# Minibinder variants against mouse mitochondrial thioredoxin

The target was mitochondrial thioredoxin from Mus musculus.

Target sequence: TTFNVQDGPDFQDRVVNSETPVVVDFHAQWCGPCKILGPRLEKMVAKQHGKVVMAKVDIDDHTDLAIEYEVSAVPTVLAIKNGDVVDKFVGIKDEDQLEAFLKKLIG

Starting minibinder sequence: SKAADLRLLELILAEFDREAAEEGLEDSPEAYYLKRAFALDVRVRVEKGRPVDPFEILGSIDEDDFLGQPPQALENFRRAVRILRRAIRRFQ

The two are predicted to dock like this:
């Protein structure tokens, strides 16, 4: 499942309080590399059959979240488990790298 | 200071815009990406009370994200980087 974060309460409920591990894709409309990573990550998440969810955060709409999580570059992906950031990467990753990232998160 | 760092950002970006226009790069998606990525990093550092070193920030914006794109995108990005580096140097 993939969704776009609507506001702070939405992020709190669907990411921080999620019972399922969440990958958070911080992106921007001006970020060409984000347009490559996003669909690739969505595809890899879909392969996990609900064991992980993907949240998309537009940093222009949610600058406060970008600042809070110290996201100083896009694309940045955070792995959040039980409300804690447990892993992170910056930039484009290929399918093998994304698979490894997700398997580590799921566990 | 936060105000000083934000004013420095404004000056660098104004110079970047001027030079990019002179080189015909002002409408390039890659130049726009670089400008916004640079500004994002500066603003996050300012809001977190961290030092702003423009050369360090520029050096952290990796061209590897363009390796899967047409060759012109990488070339445009590299041109934009050269322009931004010169703009930064102007205010050192």
């Amino acid at each position: 499942t993939t969704f776009n974060v609507q506001d702070g309460p939405d992020f709190q409920d669907r990411v921080v309080n999620s019972e399922t591990p969440v990958v958070v894709d911080f992106h921007a409309q001006w970020c060409g590399p984000c347009k490559i990573l996003g669909p690739r990550l969505e595809k890899m998440v879909a392969k996990q059959h609900g064991k992980v969810v993907m949240a998309k955060v537009d940093i222009d709409d949610h600058t406060d979240l970008a600042i809070e999580y110290e996201v100083s570059a896009v694309p940045t992906v955070l792995a959040i488990k039980n409300g804690d950031v447990v892993d992170k990467f910056v930039g484009i990753k290929d399918e093998d790298q994304l698979e490894a990232f997700l398997k580590k998160l799921i566990g | 200071s936060k105000a000083a760092d934000l004013r420095l950002l404004e000056l660098i970006l104004a110079e970047f815009d001027r030079e990019a226009a002179e080189e015909g790069l002002e409408d390039s998606p890659e130049a726009y990406y670089l400008k916004r990525a640079f500004a994002l990093d500066v603003r996050v550092r300012v809001e977190k009370g961290r030092p702003v070193d423009p050369f360090e920030i520029l050096g952290s914006i990796d061209e590897d994200d363009f390796l899967g794109q047409p060759p012109q995108a990488l070339e445009n990005f590299r041109r934009a980087v050269r322009i931004l580096r010169r703009a930064i140097r102007r205010f050192q």

Every structure and binding outcome here was predicted by computation, and none was measured.

## 1. Y33M

Predicted binding by the Y33M variant trailed that of the starting design, which served as the reference. Tyr33, in the binder's second helix, had rested against target Trp30, Cys31 and Pro33 and made a hydrogen bond to the backbone of target Val74. Methionine reached only Trp30, and binder Asp65 also lost its packing and hydrogen bond with target Ile92. A slender, flexible side chain probably covered this patch less well than a ring.

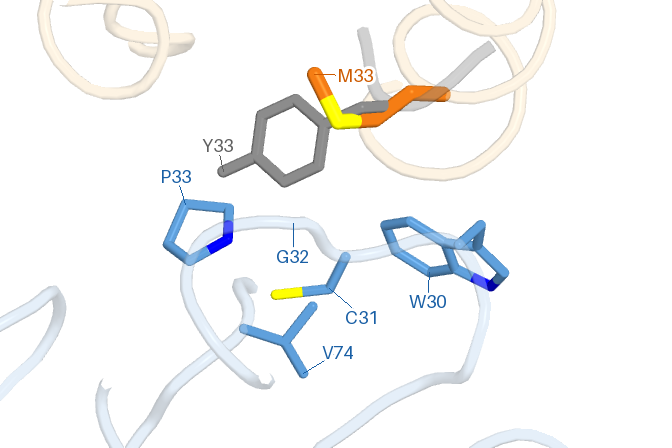
Y33M, with the old side chain in gray, the new one in orange, and target Trp30, Cys31, Pro33 and Val74 in blue. These views use one predicted model apiece and draw its polar contacts as dashes; a bond that most other predictions lack is treated as absent in the text.

## 2. Y33W

The computed outcome of Y33W for engagement of the target was a large loss. Tryptophan still lay against target Trp30, Cys31 and Pro33, but the hydrogen bond to target Val74 disappeared, as did the packing of binder Asp65 against target Ile92. Aromatic character alone was apparently not enough, and the bulkier ring may have disturbed the fit nearby.

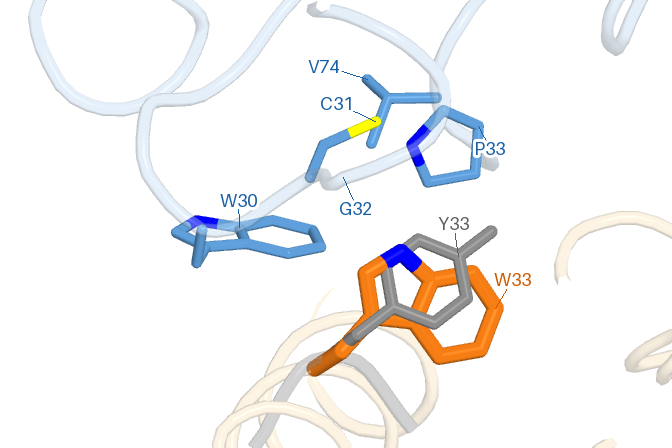
Y33W beside target Trp30, Cys31, Pro33 and Val74.

## 3. V44A

Due to V44A, the modelled interaction was severely undermined. Val44, further along the second helix, had touched target Glu70 and Ser72, whereas alanine reached only Ser72. Binder Asp41 lost contact with target Ser72, and binder Lys48 with target Glu70, although binder Leu40 picked up target Val74. Valine's branched side chain likely filled the space between the helix and this target loop, helping to seat its neighbours.

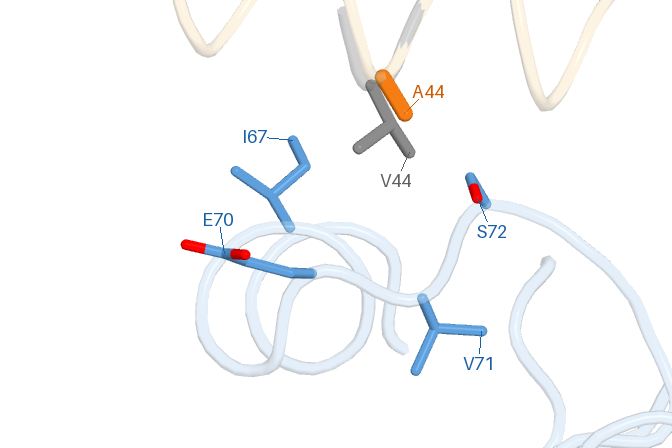
V44A with target Ile67, Glu70, Val71 and Ser72.

## 4. R36F

The predicted verdict on the R36F variant was a greatly impaired binder. In the reference, Arg36 of the second helix lay against target Trp30 and formed a salt bridge with target Asp60. With phenylalanine, the binder could not be placed reliably, leaving its new contacts unknown. An uncharged ring cannot form that salt bridge, a plausible reason for the decline.

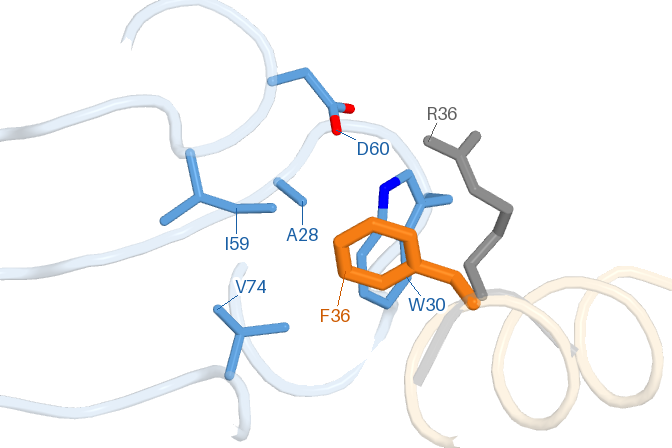
The R36F variant laid onto the reference pose, near target Trp30, Ile59, Asp60 and Val74.

## 5. R36V

In silico, the R36V variant's affinity declined sharply relative to the reference. Again, no dependable binding arrangement emerged. Valine is short, neutral and less suited to a helix than arginine, so it presumably could replace neither the long surface offered to target Trp30 nor the charge paired with target Asp60.

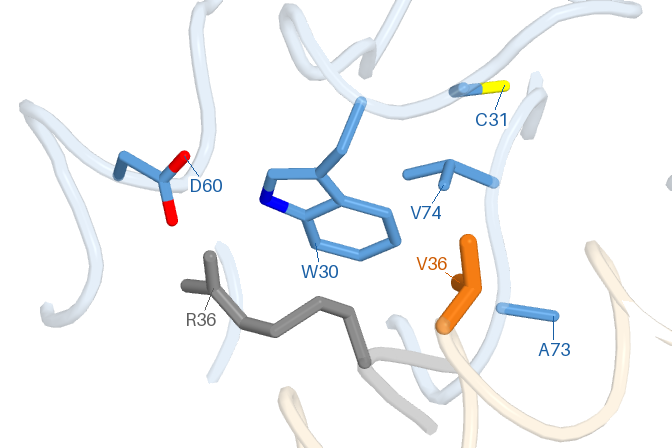
R36V with target Trp30, Cys31, Asp60, Ala73 and Val74.

## 6. D65M

If tested, D65M was expected to come out behind the reference. Asp65, in a binder loop, had contacted target Pro33 and Ile92 and formed a hydrogen bond with the Ile92 backbone. Methionine retained only the Pro33 contact. A carboxylate readily accepts a hydrogen bond from a backbone amide, and losing that polar attachment may have loosened the loop's hold.

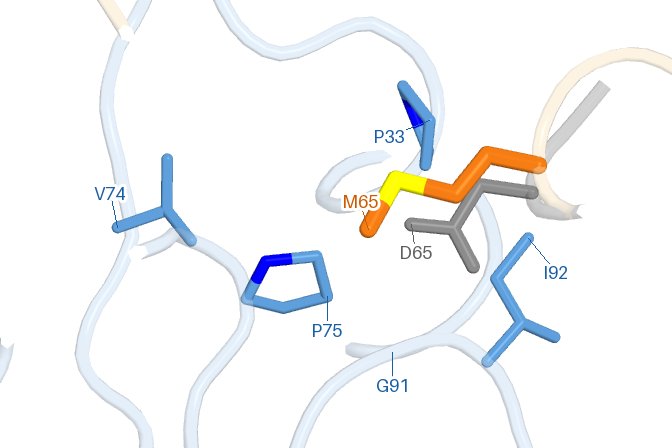
D65M near target Pro33, Pro75, Gly91 and Ile92.

## 7. E47A

Predicted binding by the E47A variant surpassed that of the reference. At this position, late in the second helix, glutamate and alanine both touched target Ile67. Elsewhere, binder Tyr33 lost its hydrogen bond to target Val74, so the contacts did not explain the gain. Alanine favors helices, and it may also have helped by removing a negative charge beside a hydrophobic residue in an acidic stretch of the target. E47A was carried forward in the new reference.

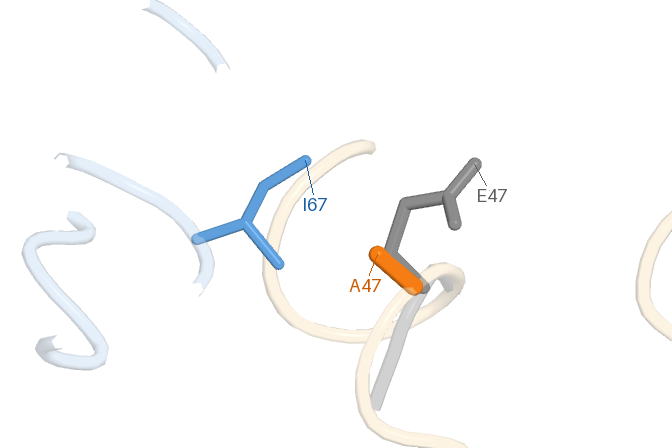
E47A next to target Ile67.

## 8. R36S

The modelled outcome of adding R36S to the new reference was a heavy loss of target engagement. The binder's position on the target became uncertain. Serine is polar, but it has neither arginine's reach along target Trp30 nor a charge to offer target Asp60, which suggested that polarity alone was insufficient here.

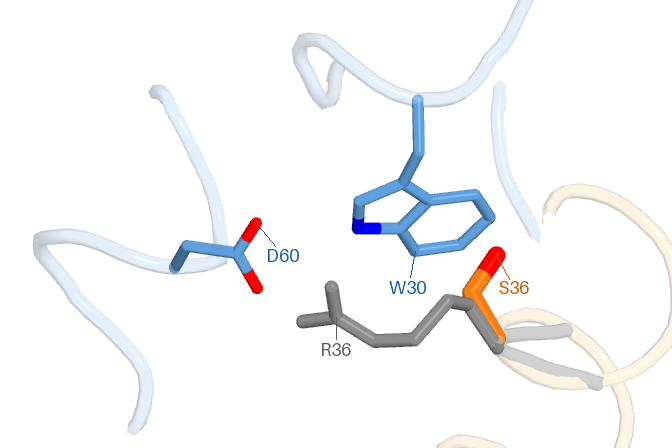
The R36S variant superimposed on the reference pose, with target Trp30 and Asp60.

## 9. R50E

Due to R50E, the predicted interaction was greatly weakened. Arg50, in the loop after the binder's second helix, had formed a salt bridge with target Glu70, whereas glutamate made no lasting contact with the target. Binder Val44 also lost its contact with Glu70, and binder Asp65 its packing against target Ile92. Reversing the charge probably turned attraction into repulsion, with effects beyond the mutated loop.

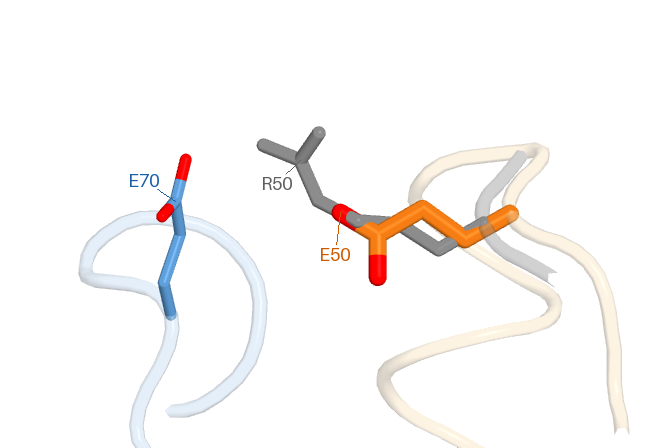
R50E with target Glu70.

## 10. Y33W on the E47A background

The computed verdict on Y33W, now combined with E47A, was an impaired binder. Tryptophan kept tyrosine's contacts with target Trp30 and Cys31 but lost Pro33, and binder Asp65 again ceased to pack against target Ile92. This reference already lacked the hydrogen bond from Tyr33 to target Val74, so the preference for tyrosine seemed to depend at least partly on size and shape.

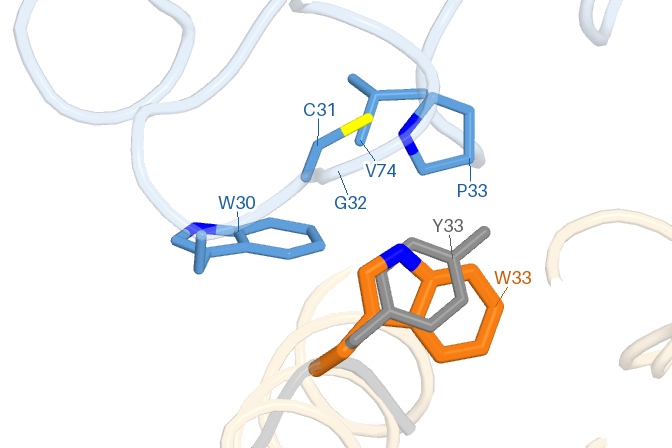
Y33W alongside target Trp30, Cys31, Gly32, Pro33 and Val74.

## 11. K48R

In silico, the K48R variant's affinity was roughly on par with the reference. At the end of the second helix, arginine preserved lysine's packing against target Ile67 and Glu70 and added a salt bridge to Glu70. Binder Val44 also gained contact with target Val71. These additions brought no clear benefit, perhaps because binder Arg50 already supplied a positive partner for Glu70. The reference kept Lys48.

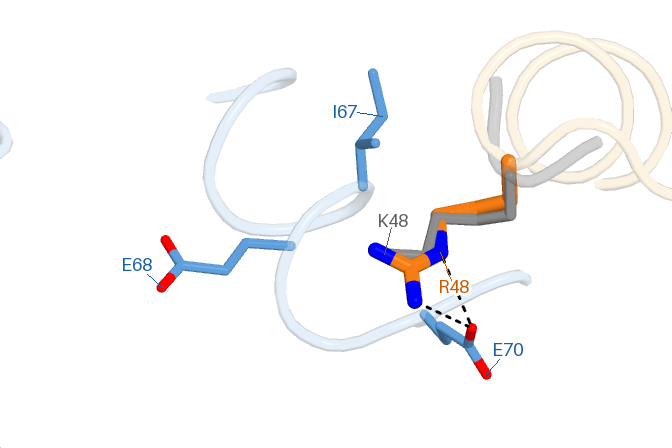
K48R beside target Ile67, Glu68 and Glu70.

## 12. R36P

If tested, R36P was expected to fall far behind the reference. Proline still touched target Trp30, and binder Ala37 now packed against it too, but the salt bridge to target Asp60 was gone. Proline may also have distorted the helix, since it lacks a backbone amide hydrogen. Every replacement of Arg36 removed a long, positively charged side chain, the simplest shared explanation for their results.

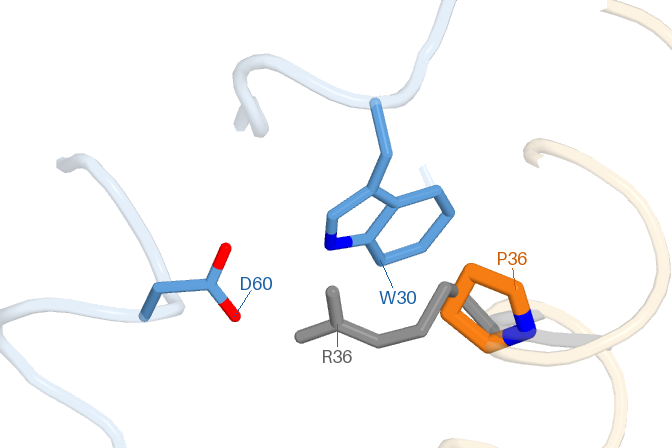
R36P with target Trp30 and Asp60.

## 13. D41L

Predicted binding by the D41L variant trailed that of the reference by a wide margin. Asp41, in the middle of the second helix, had sat against target Ser72. The leucine variant gave no trustworthy model of the complex, so its contacts could not explain the result. A larger, hydrophobic side chain may have fitted poorly beside the small, polar serine.

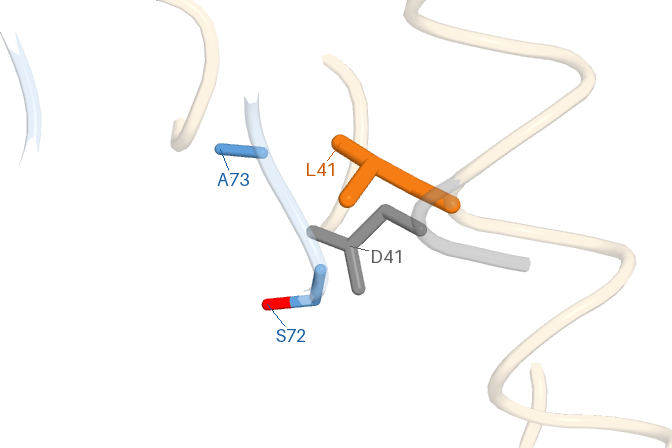
D41L near target Ser72 and Ala73.

## 14. A37N

The computed outcome of A37N for engagement of the target was an improvement. Ala37, in the second helix, had only grazed target Trp30 and Ser72. Asparagine packed against target Trp30 and Ala73 and formed a hydrogen bond with the backbone of target Val74. Its amide can both donate and accept hydrogen bonds, which likely suited the accessible backbone of this loop.

Other binder residues adjusted as well. Asp41 gained a backbone-to-backbone hydrogen bond with target Ser72, Asp65 reached target Gly91 and Phe66 met target Pro33, while Leu40 lost contact with target Ile59. A37N joined E47A in the new reference.

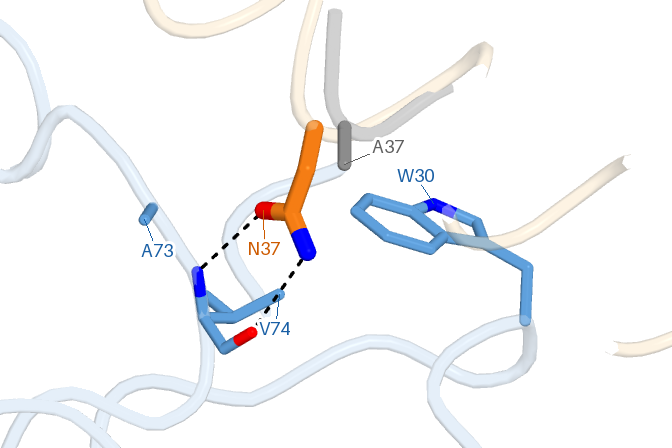
A37N with target Trp30, Ala73 and Val74.

## 15. D41N

With D41N, the modelled interaction was essentially undisturbed. Asparagine maintained both the packing and the backbone-to-backbone hydrogen bond with target Ser72, and binder Leu40 regained target Ile59. Set beside D41L, this suggested that a compact, polar side chain mattered more here than a negative charge. The reference kept Asp41.

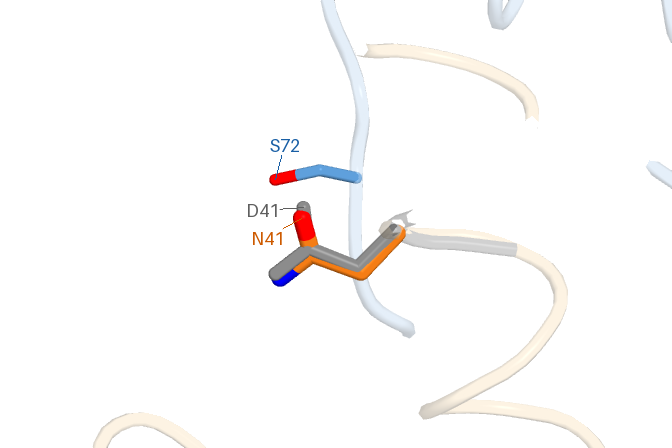
D41N next to target Ser72.

## 16. D65I

The predicted verdict on the D65I variant was an impaired binder. Isoleucine preserved the loop's packing against target Pro33, Gly91 and Ile92 but lost the hydrogen bond to the Ile92 backbone. Binder Tyr33 recovered its hydrogen bond to target Val74, and binder Leu40 its contact with target Ile59, without making up the difference. Methionine and isoleucine had both forfeited the bond to Ile92, pointing to it as aspartate's likely advantage. The mutation was not kept.

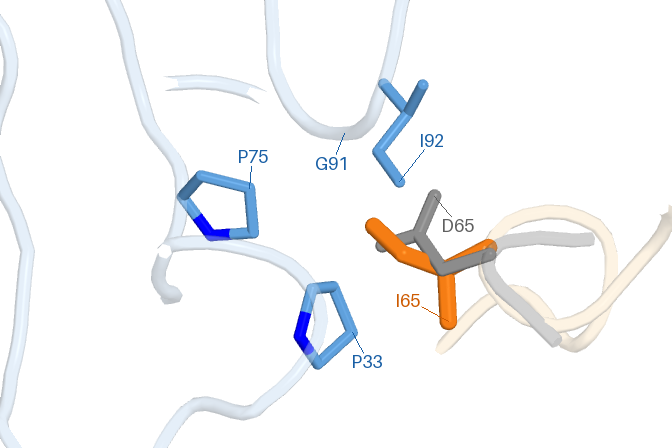
D65I beside target Pro33, Pro75, Gly91 and Ile92.

## The final design and what the predictions favored

The best design of the series carried E47A and A37N. Its predicted binding was far better than that of the starting design, and its interface was modelled with confidence.

Final sequence: SKAADLRLLELILAEFDREAAEEGLEDSPEAYYLKRNFALDVRVRVAKGRPVDPFEILGSIDEDDFLGQPPQALENFRRAVRILRRAIRRFQ

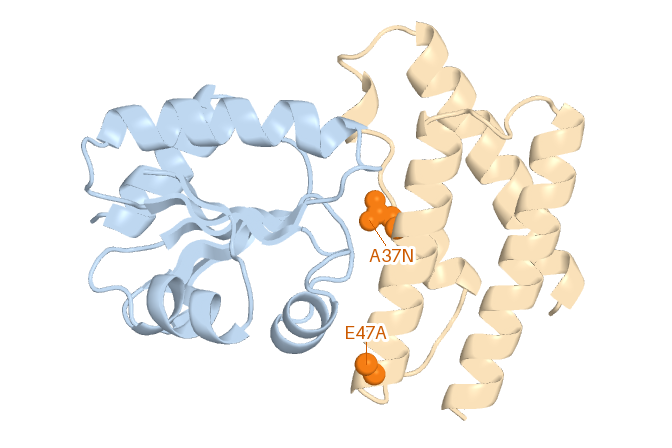
The whole final complex, with the target in pale blue, the binder in pale orange, and the side chains changed by A37N and E47A as orange spheres.

The predictions favored a binder helix lying across target Trp30 and the target loop from Glu70 to Val74. Near Trp30, they called for a long, positive side chain at binder position 36, where arginine also paired with target Asp60, and for tyrosine at 33 to cover target Cys31 and Pro33. Along the loop, they preferred asparagine at 37 to bond with the Val74 backbone, a compact polar residue (aspartate or asparagine) at 41, and the bulk of valine at 44.

Toward the edges, alanine was favored over glutamate at binder position 47, beside target Ile67, while lysine and arginine served about equally at 48. In the binder's loops, the predictions favored Arg50 as a positive partner for target Glu70, and Asp65 as a hydrogen-bonding partner for the backbone of target Ile92.

In the binder, they argued against methionine or tryptophan at 33, neutral replacements for Arg36, leucine at 41, a smaller side chain at 44, a negative charge at 50, and hydrophobic residues at 65.